User: This site on a domain of the collagen XXI alpha-1 chain (UniProt Q96P44) mixes charged loops with polar and hydrophobic strand residues. How can a nanobody cover the greasy patches while replacing the water around the polar groups?

Target: GFDILLGLDVNKKVKKRIQLSPKKIKGYEVTSKVDLSELTSNVFPEGLPPSYVFVSTQRFKVKKIWDLWRILTIDGRPQIAVTLNGVDKILLFTTTSVINGSQVVTFANPQVKTLFDEGWHQIRLLVTEQDVTLYIDDQQIENKPLHPVLGILINGQTQIGKYSGKEETVQFDVQKLRIYCDP

Starting nanobody: EVQLVESGGGVVQPGGSLRLSCAASGFQFSSNTLYWYRQAAGIERELIAAIISSGHTYYVDSVKGRFTISRDNSENTMYLQMNSLRAEDTGLYYCARKEFKYVPEEVETYDVWGQGTLVTVSS

Modelled complex:
């Protein structure tokens, strides 16, 4: 699989670590002064297949709408995004669409609200050509259909931890951000 | 309030050079991607160059090799160095910052623009 934290040089850009003890490091404390952006061609030089699995482990106190992960076009439009909406306590998944260029899938099941309890949670999105399935902490939450997708353009940026619609960094903690392309 | 102010436009002969500036305020300049667009009479604005937070740059083919985009994060200012100017480069030049938001089932994009600075290339 692909490690997005490695692809954005998080270990070099983020100095603060979350420790259990002097010798056990659990994750990264991302502050608002850190910029976690990279050219998509450097992170995903062959793009992404239509089917993949996104896995992240994070904790956050943010009450606003922010993108945990996104891939933008060169002109700043999201092609893929995993969005945490702290206002409504829901999760949004954005991907490409043959119909309108993009599509946004909303996961509003009440169990999604657990993501916003300021604790560590794992998000897994199983993306196929026909649908997307959300898992939280190894429990399947909801499956939603997708319209046919397009491939991604790799001439823009891949970013993590940004306020939605903006390029300012969200303060949050992260342990894992990975893409698996092999079924 | 986000503000973008262009300057440096003027009248220049073909083959000449101009340097445009874009002074920015109201947002974290160093983390933002910034864009130059231009608009010739009777057509829509077109993207011509972009610079991301790391300093990597993008150019459309018509300006590649002639124009150079750059940024100075300490001065919150973006620049466009335009060399080997041609008559077809005449137009209003805008700096831009892009925004978007999620709406039901899709994404809406918003352009944040300066007022523009006029470049005229004529003999």
């Amino acid at each position: 699989g692909f490690d997005i934290l490695l692809g954005l040089d998080v270990n070099k850009k983020v100095k603060k670590r979350i420790q259990l003890s002097p010798k056990k490091i659990k994750g990264y404390e991302v502050t608002s002064k850190v910029d976690l952006s990279e050219l998509t061609s450097n992170v995903f030089p062959e793009g992404l297949p239509p089917s993949y699995v996104f896995v992240s482990t994070q904790r956050f106190k943010v009450k606003k709408i922010w993108d945990l992960w996104r891939i933008l076009t060169i002109d700043g439009r999201p092609q893929i995004a995993v969005t945490l909406n702290g206002v409504d306590k829901i999760l949004l998944f954005t991907t490409t669409s043959v119909i309108n260029g993009s599509q946004v899938v909303t996961f509003a099941n009440p169990q999604v609200k657990t993501l916003f309890d300021e604790g560590w949670h794992q998000i897994r999105l199983l993306v196929t050509e026909q649908d997307v399935t959300l898992y939280i902490d190894d429990q399947q939450i909801e499956n939603k259909p997708l319209h046919p997708v397009l491939g991604i353009l790799i001439n823009g940026q891949t970013q993590i931890g940004k306020y939605s619609g903006k390029e300012e960094t969200v303060q949050f903690d992260v342990q894992k951000l990975r893409i698996y392309c092999d079924p | 309030e986000v503000q973008l102010v262009e300057s440096g436009g003027g009248v220049v002969q073909p083959g000449g050079s101009l340097r445009l500036s874009c002074a920015a305020s109201g947002f974290q300049f160093s983390s933002n991607t910034l864009y130059w667009y231009r608009q010739a009479a009777g057509i829509e604005r077109e993207l011509i160059a972009a610079i991301i937070s790391s300093g990597h740059t993008y150019y459309v083919d018509s300006v590649k090799g002639r124009f150079t985009i750059s940024r100075d994060n300490s001065e919150n200012t973006m620049y466009l160095q335009m060399n080997s100017l041609r008559a077809e480069d005449t137009g209003l030049y805008y700096c831009a910052r892009k925004e978007f938001k999620y709406v039901p089932e899709e994404v809406e994009t918003y352009d944040v623009w300066g007022q523009g600075t006029l470049v005229t290339v004529s003999s």

Model: Comparing each nanobody mutant with the running best, initially the starting design, offers clues. All structures and outcomes here come from computation rather than measurement. Numbering is sequential along each chain, not an antibody scheme.

User: What does Ile52His+His56Val+Lys98Ser+Phe100Asn do?

Model: It is predicted to be strongly deleterious. Originally, binder Ile52 and His56 rest against target Leu39, and binder Phe100 against target Arg70, Pro78 and Gly165. The mutant cannot be placed reliably. Losing hydrophobic surface may hurt, but no substitution is isolated.

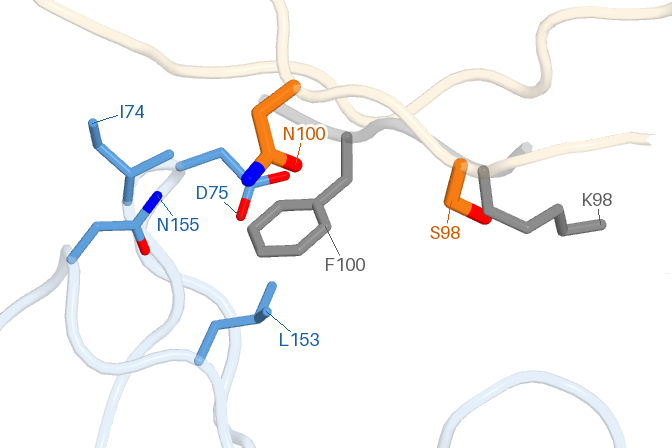
Phe100Asn and Lys98Ser near target Ile74 and Asp75, with the old binder overlaid on the new pose, old side chains gray, new ones orange and target residues blue. Here and below, any dashes link polar atoms that lie close in one sampled model; some don't hold up in repeat predictions, and the text doesn't count them.

User: And Lys98Phe+Glu99Gln+Tyr102His+Glu105Tyr?

Model: It comes out far behind in the prediction, with an uncertain binding mode. Binder Glu99 loses the charge that pairs with target Lys166, and histidine may not reach target Asp67 and Thr83, the hydrogen-bond partners of binder Tyr102.

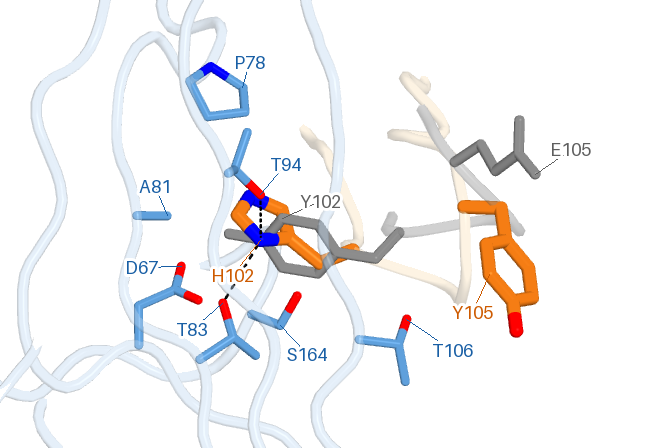
Tyr102His and Glu105Tyr with target Asp67, Thr83, Thr94 and Ser164.

User: How does Gln28Thr+Ile52Tyr+Glu105Gly+Glu106Thr fare?

Model: It is predicted to be beneficial and becomes the running best. Binder Tyr52 meets target Leu39 and Gln157 as isoleucine does, perhaps covering them more broadly. Binder Gly105 keeps a backbone hydrogen bond to target Val104, and binder Thr106 adds a hydrogen bond to target Ser102. Several contacts with the target's Gly165–Glu168 loop disappear, and no single substitution can take the credit.

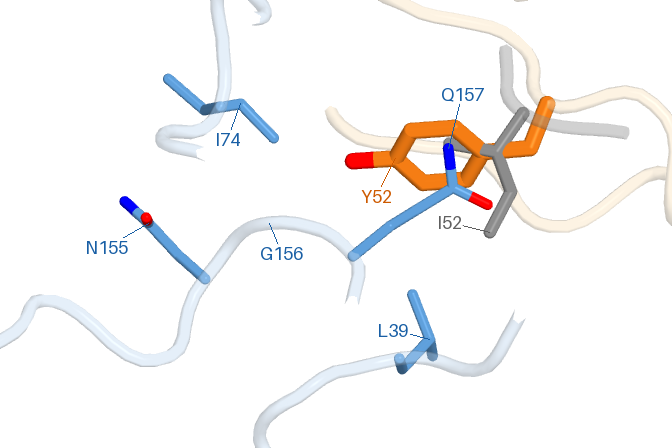
Ile52Tyr beside target Leu39, Ile74 and Gln157.

User: On that background, what about Lys98His+Phe100Asn?

Model: It is far inferior by the score and has no dependable placement. In the running best, binder Lys98 lies against target Asp75, while binder Phe100 covers target Arg70, Pro78, Ser164 and Gly165. A small amide probably cannot replace that ring, though either change could matter.

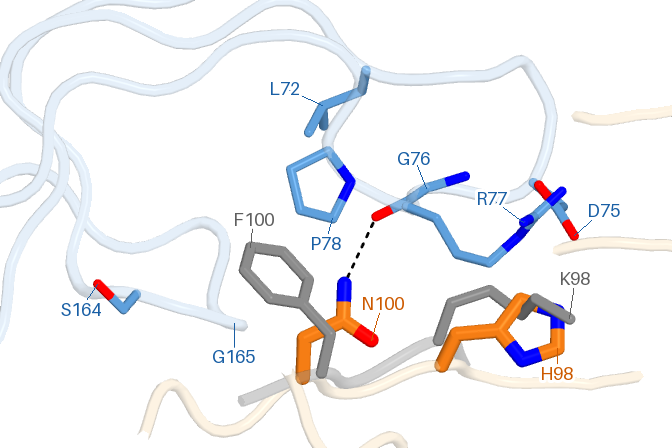
Phe100Asn and Lys98His near target Asp75, Pro78 and Gly165.

User: What about Phe100His alone?

Model: This mutant falls far behind in the prediction, and its contacts are uncertain. Histidine is aromatic but smaller and more polar, suggesting that the patch around target Pro78 prefers a larger, more hydrophobic ring.

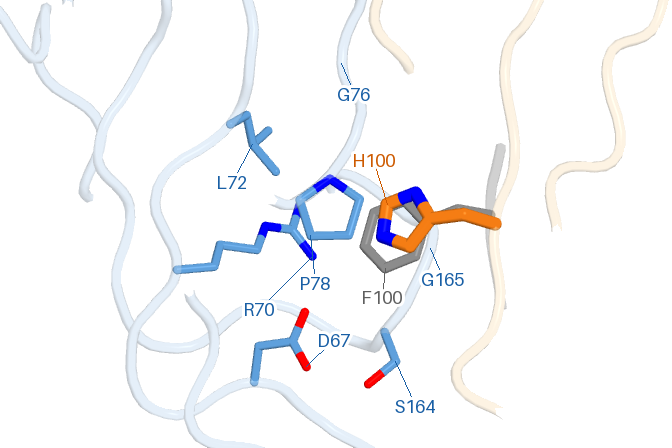
Phe100His among target Arg70, Pro78 and Gly165.

User: And Tyr52Lys+Phe100Gln?

Model: The pair is predicted to be highly deleterious, leaving no trustworthy arrangement. Flexible charged or polar chains replace the rings against target Leu39 and Pro78, plausibly weakening both patches.

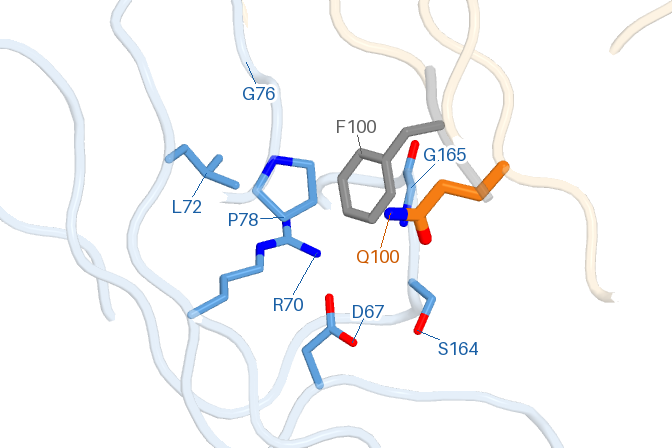
Phe100Gln with target Arg70, Pro78 and Gly165.

User: What happens with Phe100Tyr+Val107Tyr?

Model: It comes out ahead in the prediction, and both substitutions carry forward. Binder Tyr100 stays against target Pro78 and gains hydrogen bonds to target Asp67 and the Gly165 backbone. Binder Tyr107 spans target Arg77 and Pro78, whereas valine reaches only the proline. Either gain might offset binder Tyr102 losing its hydrogen bonds to target Asp67 and Thr83.

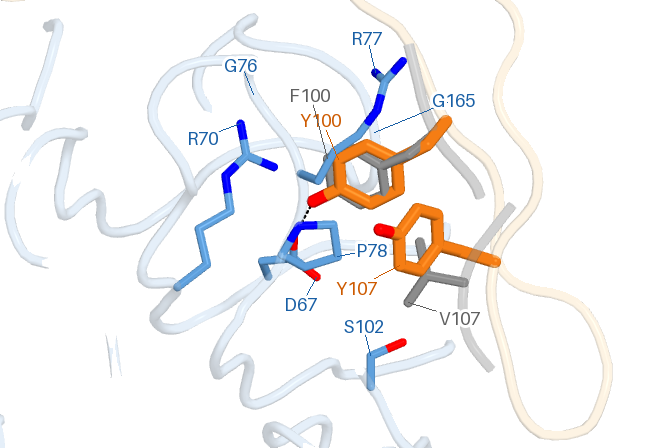
Phe100Tyr and Val107Tyr around target Asp67, Arg77, Pro78 and Gly165.

User: What does Thr33Gly do?

Model: It is slightly inferior by the score. The backbone hydrogen bond to target Glu167 survives, but glycine lacks threonine's hydroxyl, which bonds to target Gln157 and Glu167. New contacts nearby may soften the loss.

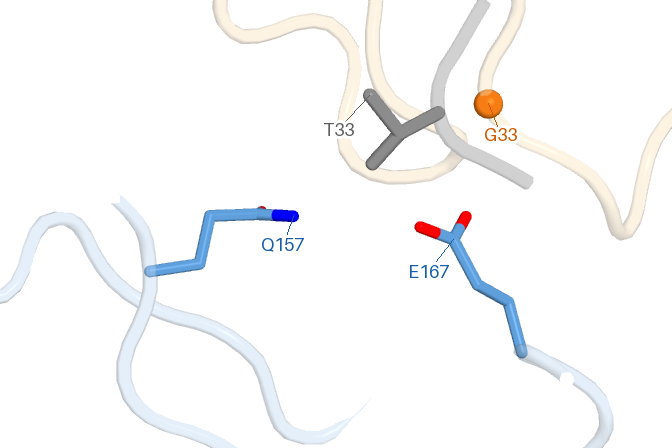
Thr33Gly beside target Gln157 and Glu167.

User: And Asn32Lys?

Model: It is predicted to be severely deleterious. Binder Asn32 hydrogen-bonds to target Glu168, yet lysine yields no reliable complex despite its complementary charge. Its length may not suit a spot fitted by a short amide.

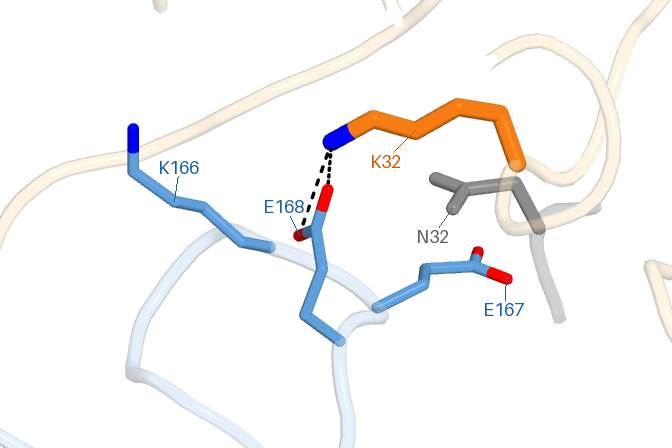
Asn32Lys near target Lys166, Glu167 and Glu168.

User: How about Thr33Ser?

Model: Superior by the score, it becomes the running best. Serine keeps the hydroxyl bonds to target Gln157 and Glu167 that glycine loses. Binder Tyr52 also switches its hydrogen bond from the backbone of target Asn155 to that of Ile74. Shedding a methyl may ease the fit, though the contacts do not clearly explain the gain.

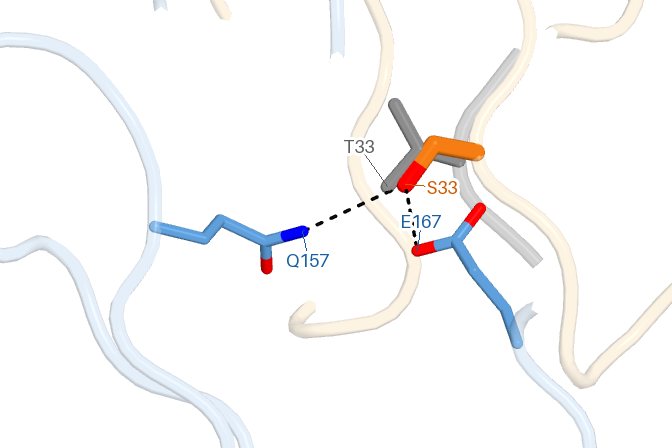
Thr33Ser beside target Gln157 and Glu167.

User: What about Tyr52Leu+Arg97Asp+Asp111Lys?

Model: The prediction puts it far behind, without a settled placement. Binder Arg97 and Asp111 form salt bridges with target Glu168 and Arg77, respectively, so reversing their charges likely brings repulsion. Leucine also lacks the hydroxyl that reaches target Ile74.

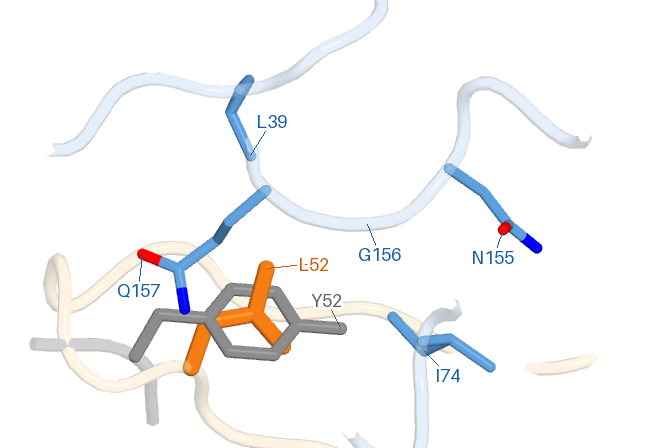
Tyr52Leu with target Leu39, Ile74 and Gln157.

User: And Thr28Tyr+Ser31Arg+Tyr58Trp+Asp111Trp?

Model: It is greatly inferior by the score, and its geometry is unclear. Binder Thr28 and Ser31 only graze target Glu168, while binder Tyr58 leans on target Ile74. Added bulk could crowd these places, and the salt bridge to target Arg77 is no longer possible.

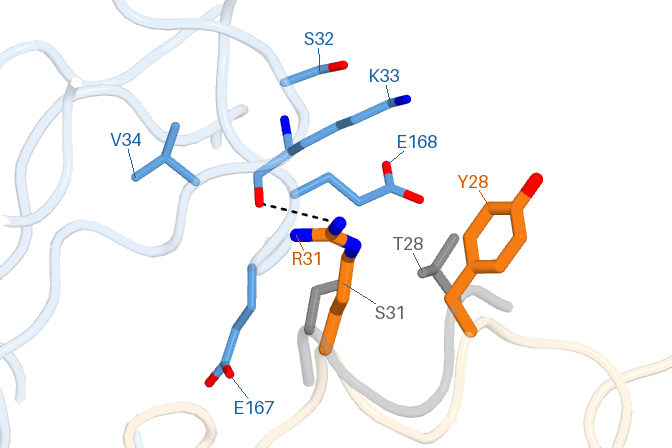
Ser31Arg and Thr28Tyr near target Lys33, Glu167 and Glu168.

User: How does Tyr100His compare?

Model: It is predicted to be strongly deleterious. Like tyrosine, histidine touches target Pro78 and hydrogen-bonds to the target's Gly165 backbone, so local contacts explain little. Hydrogen bonds elsewhere rearrange, and the result echoes Phe100His, again suggesting a need for more hydrophobic ring surface.

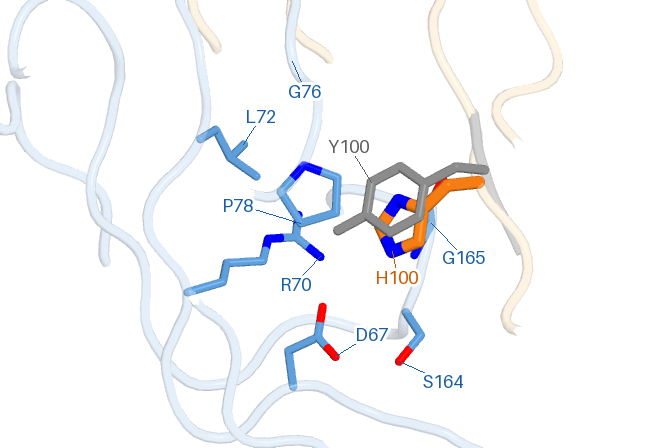
Tyr100His among target Arg70, Pro78 and Gly165.

User: What does Ser54Lys do?

Model: It is predicted to be neutral, so the running best stays. Serine touches target Ser37 and hydrogen-bonds to target Gln157. Lysine instead bonds to the backbone of target Asp35 but approaches the like charge of target Lys13, and neighbouring hydrogen bonds are lost. Gains and losses may cancel.

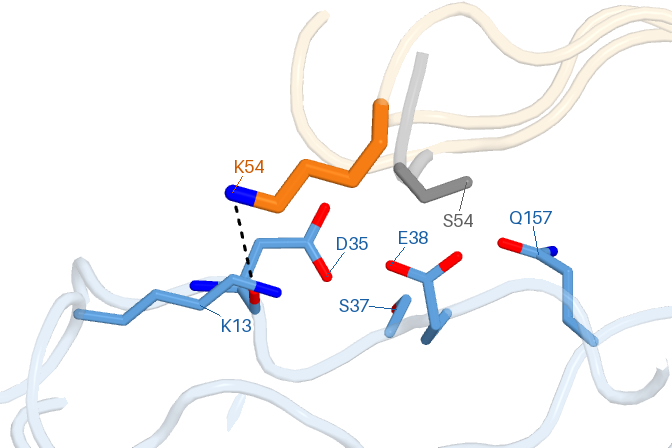
Ser54Lys with target Lys13, Asp35, Ser37 and Gln157.

User: Which design is best overall?

Model: Gln28Thr+Thr33Ser+Ile52Tyr+Phe100Tyr+Glu105Gly+Glu106Thr+Val107Tyr comes out far ahead of the start in the prediction, with a confidently modelled interface.

Its sequence: EVQLVESGGGVVQPGGSLRLSCAASGFTFSSNSLYWYRQAAGIERELIAAIYSSGHTYYVDSVKGRFTISRDNSENTMYLQMNSLRAEDTGLYYCARKEYKYVPGTYETYDVWGQGTLVTVSS

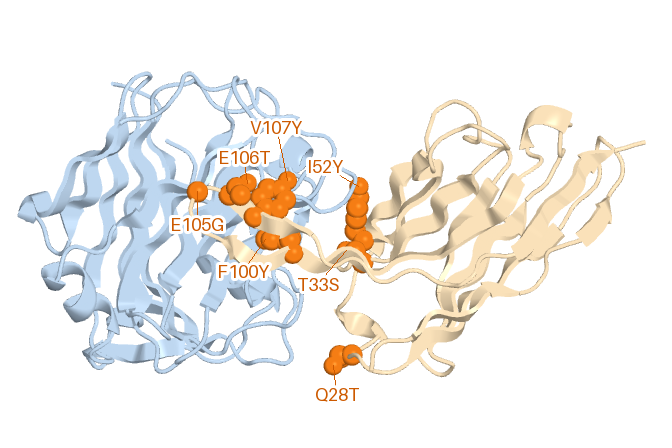
The whole final complex, with the target pale blue, the binder pale orange and side chains that differ from the start as orange spheres.

User: What does this target want from a binder?

Model: The predictions favor aromatic rings over its hydrophobic patches. The clearest case is tyrosine or phenylalanine at binder position 100, against target Pro78. Tyrosine's bond to target Asp67 is absent from the final model, so the ring may matter more. Binder Tyr52, Tyr102 and Tyr107 cover target Leu39, Leu92 and Pro78, respectively, though none is tested alone.

They also favor short polar side chains, binder Asn32 and Ser33, facing target Glu168 and Glu167. Complementary charges complete the interface, with binder Arg97, Glu99 and Asp111 opposite target Glu168, Lys166 and Arg77. Binder position 54 tolerates lysine. The predictions disfavor histidine at binder position 100, lysine at 32 and, mildly, losing the hydroxyl at 33. Combined mutants also caution against amides at 100 and reversing the paired charges.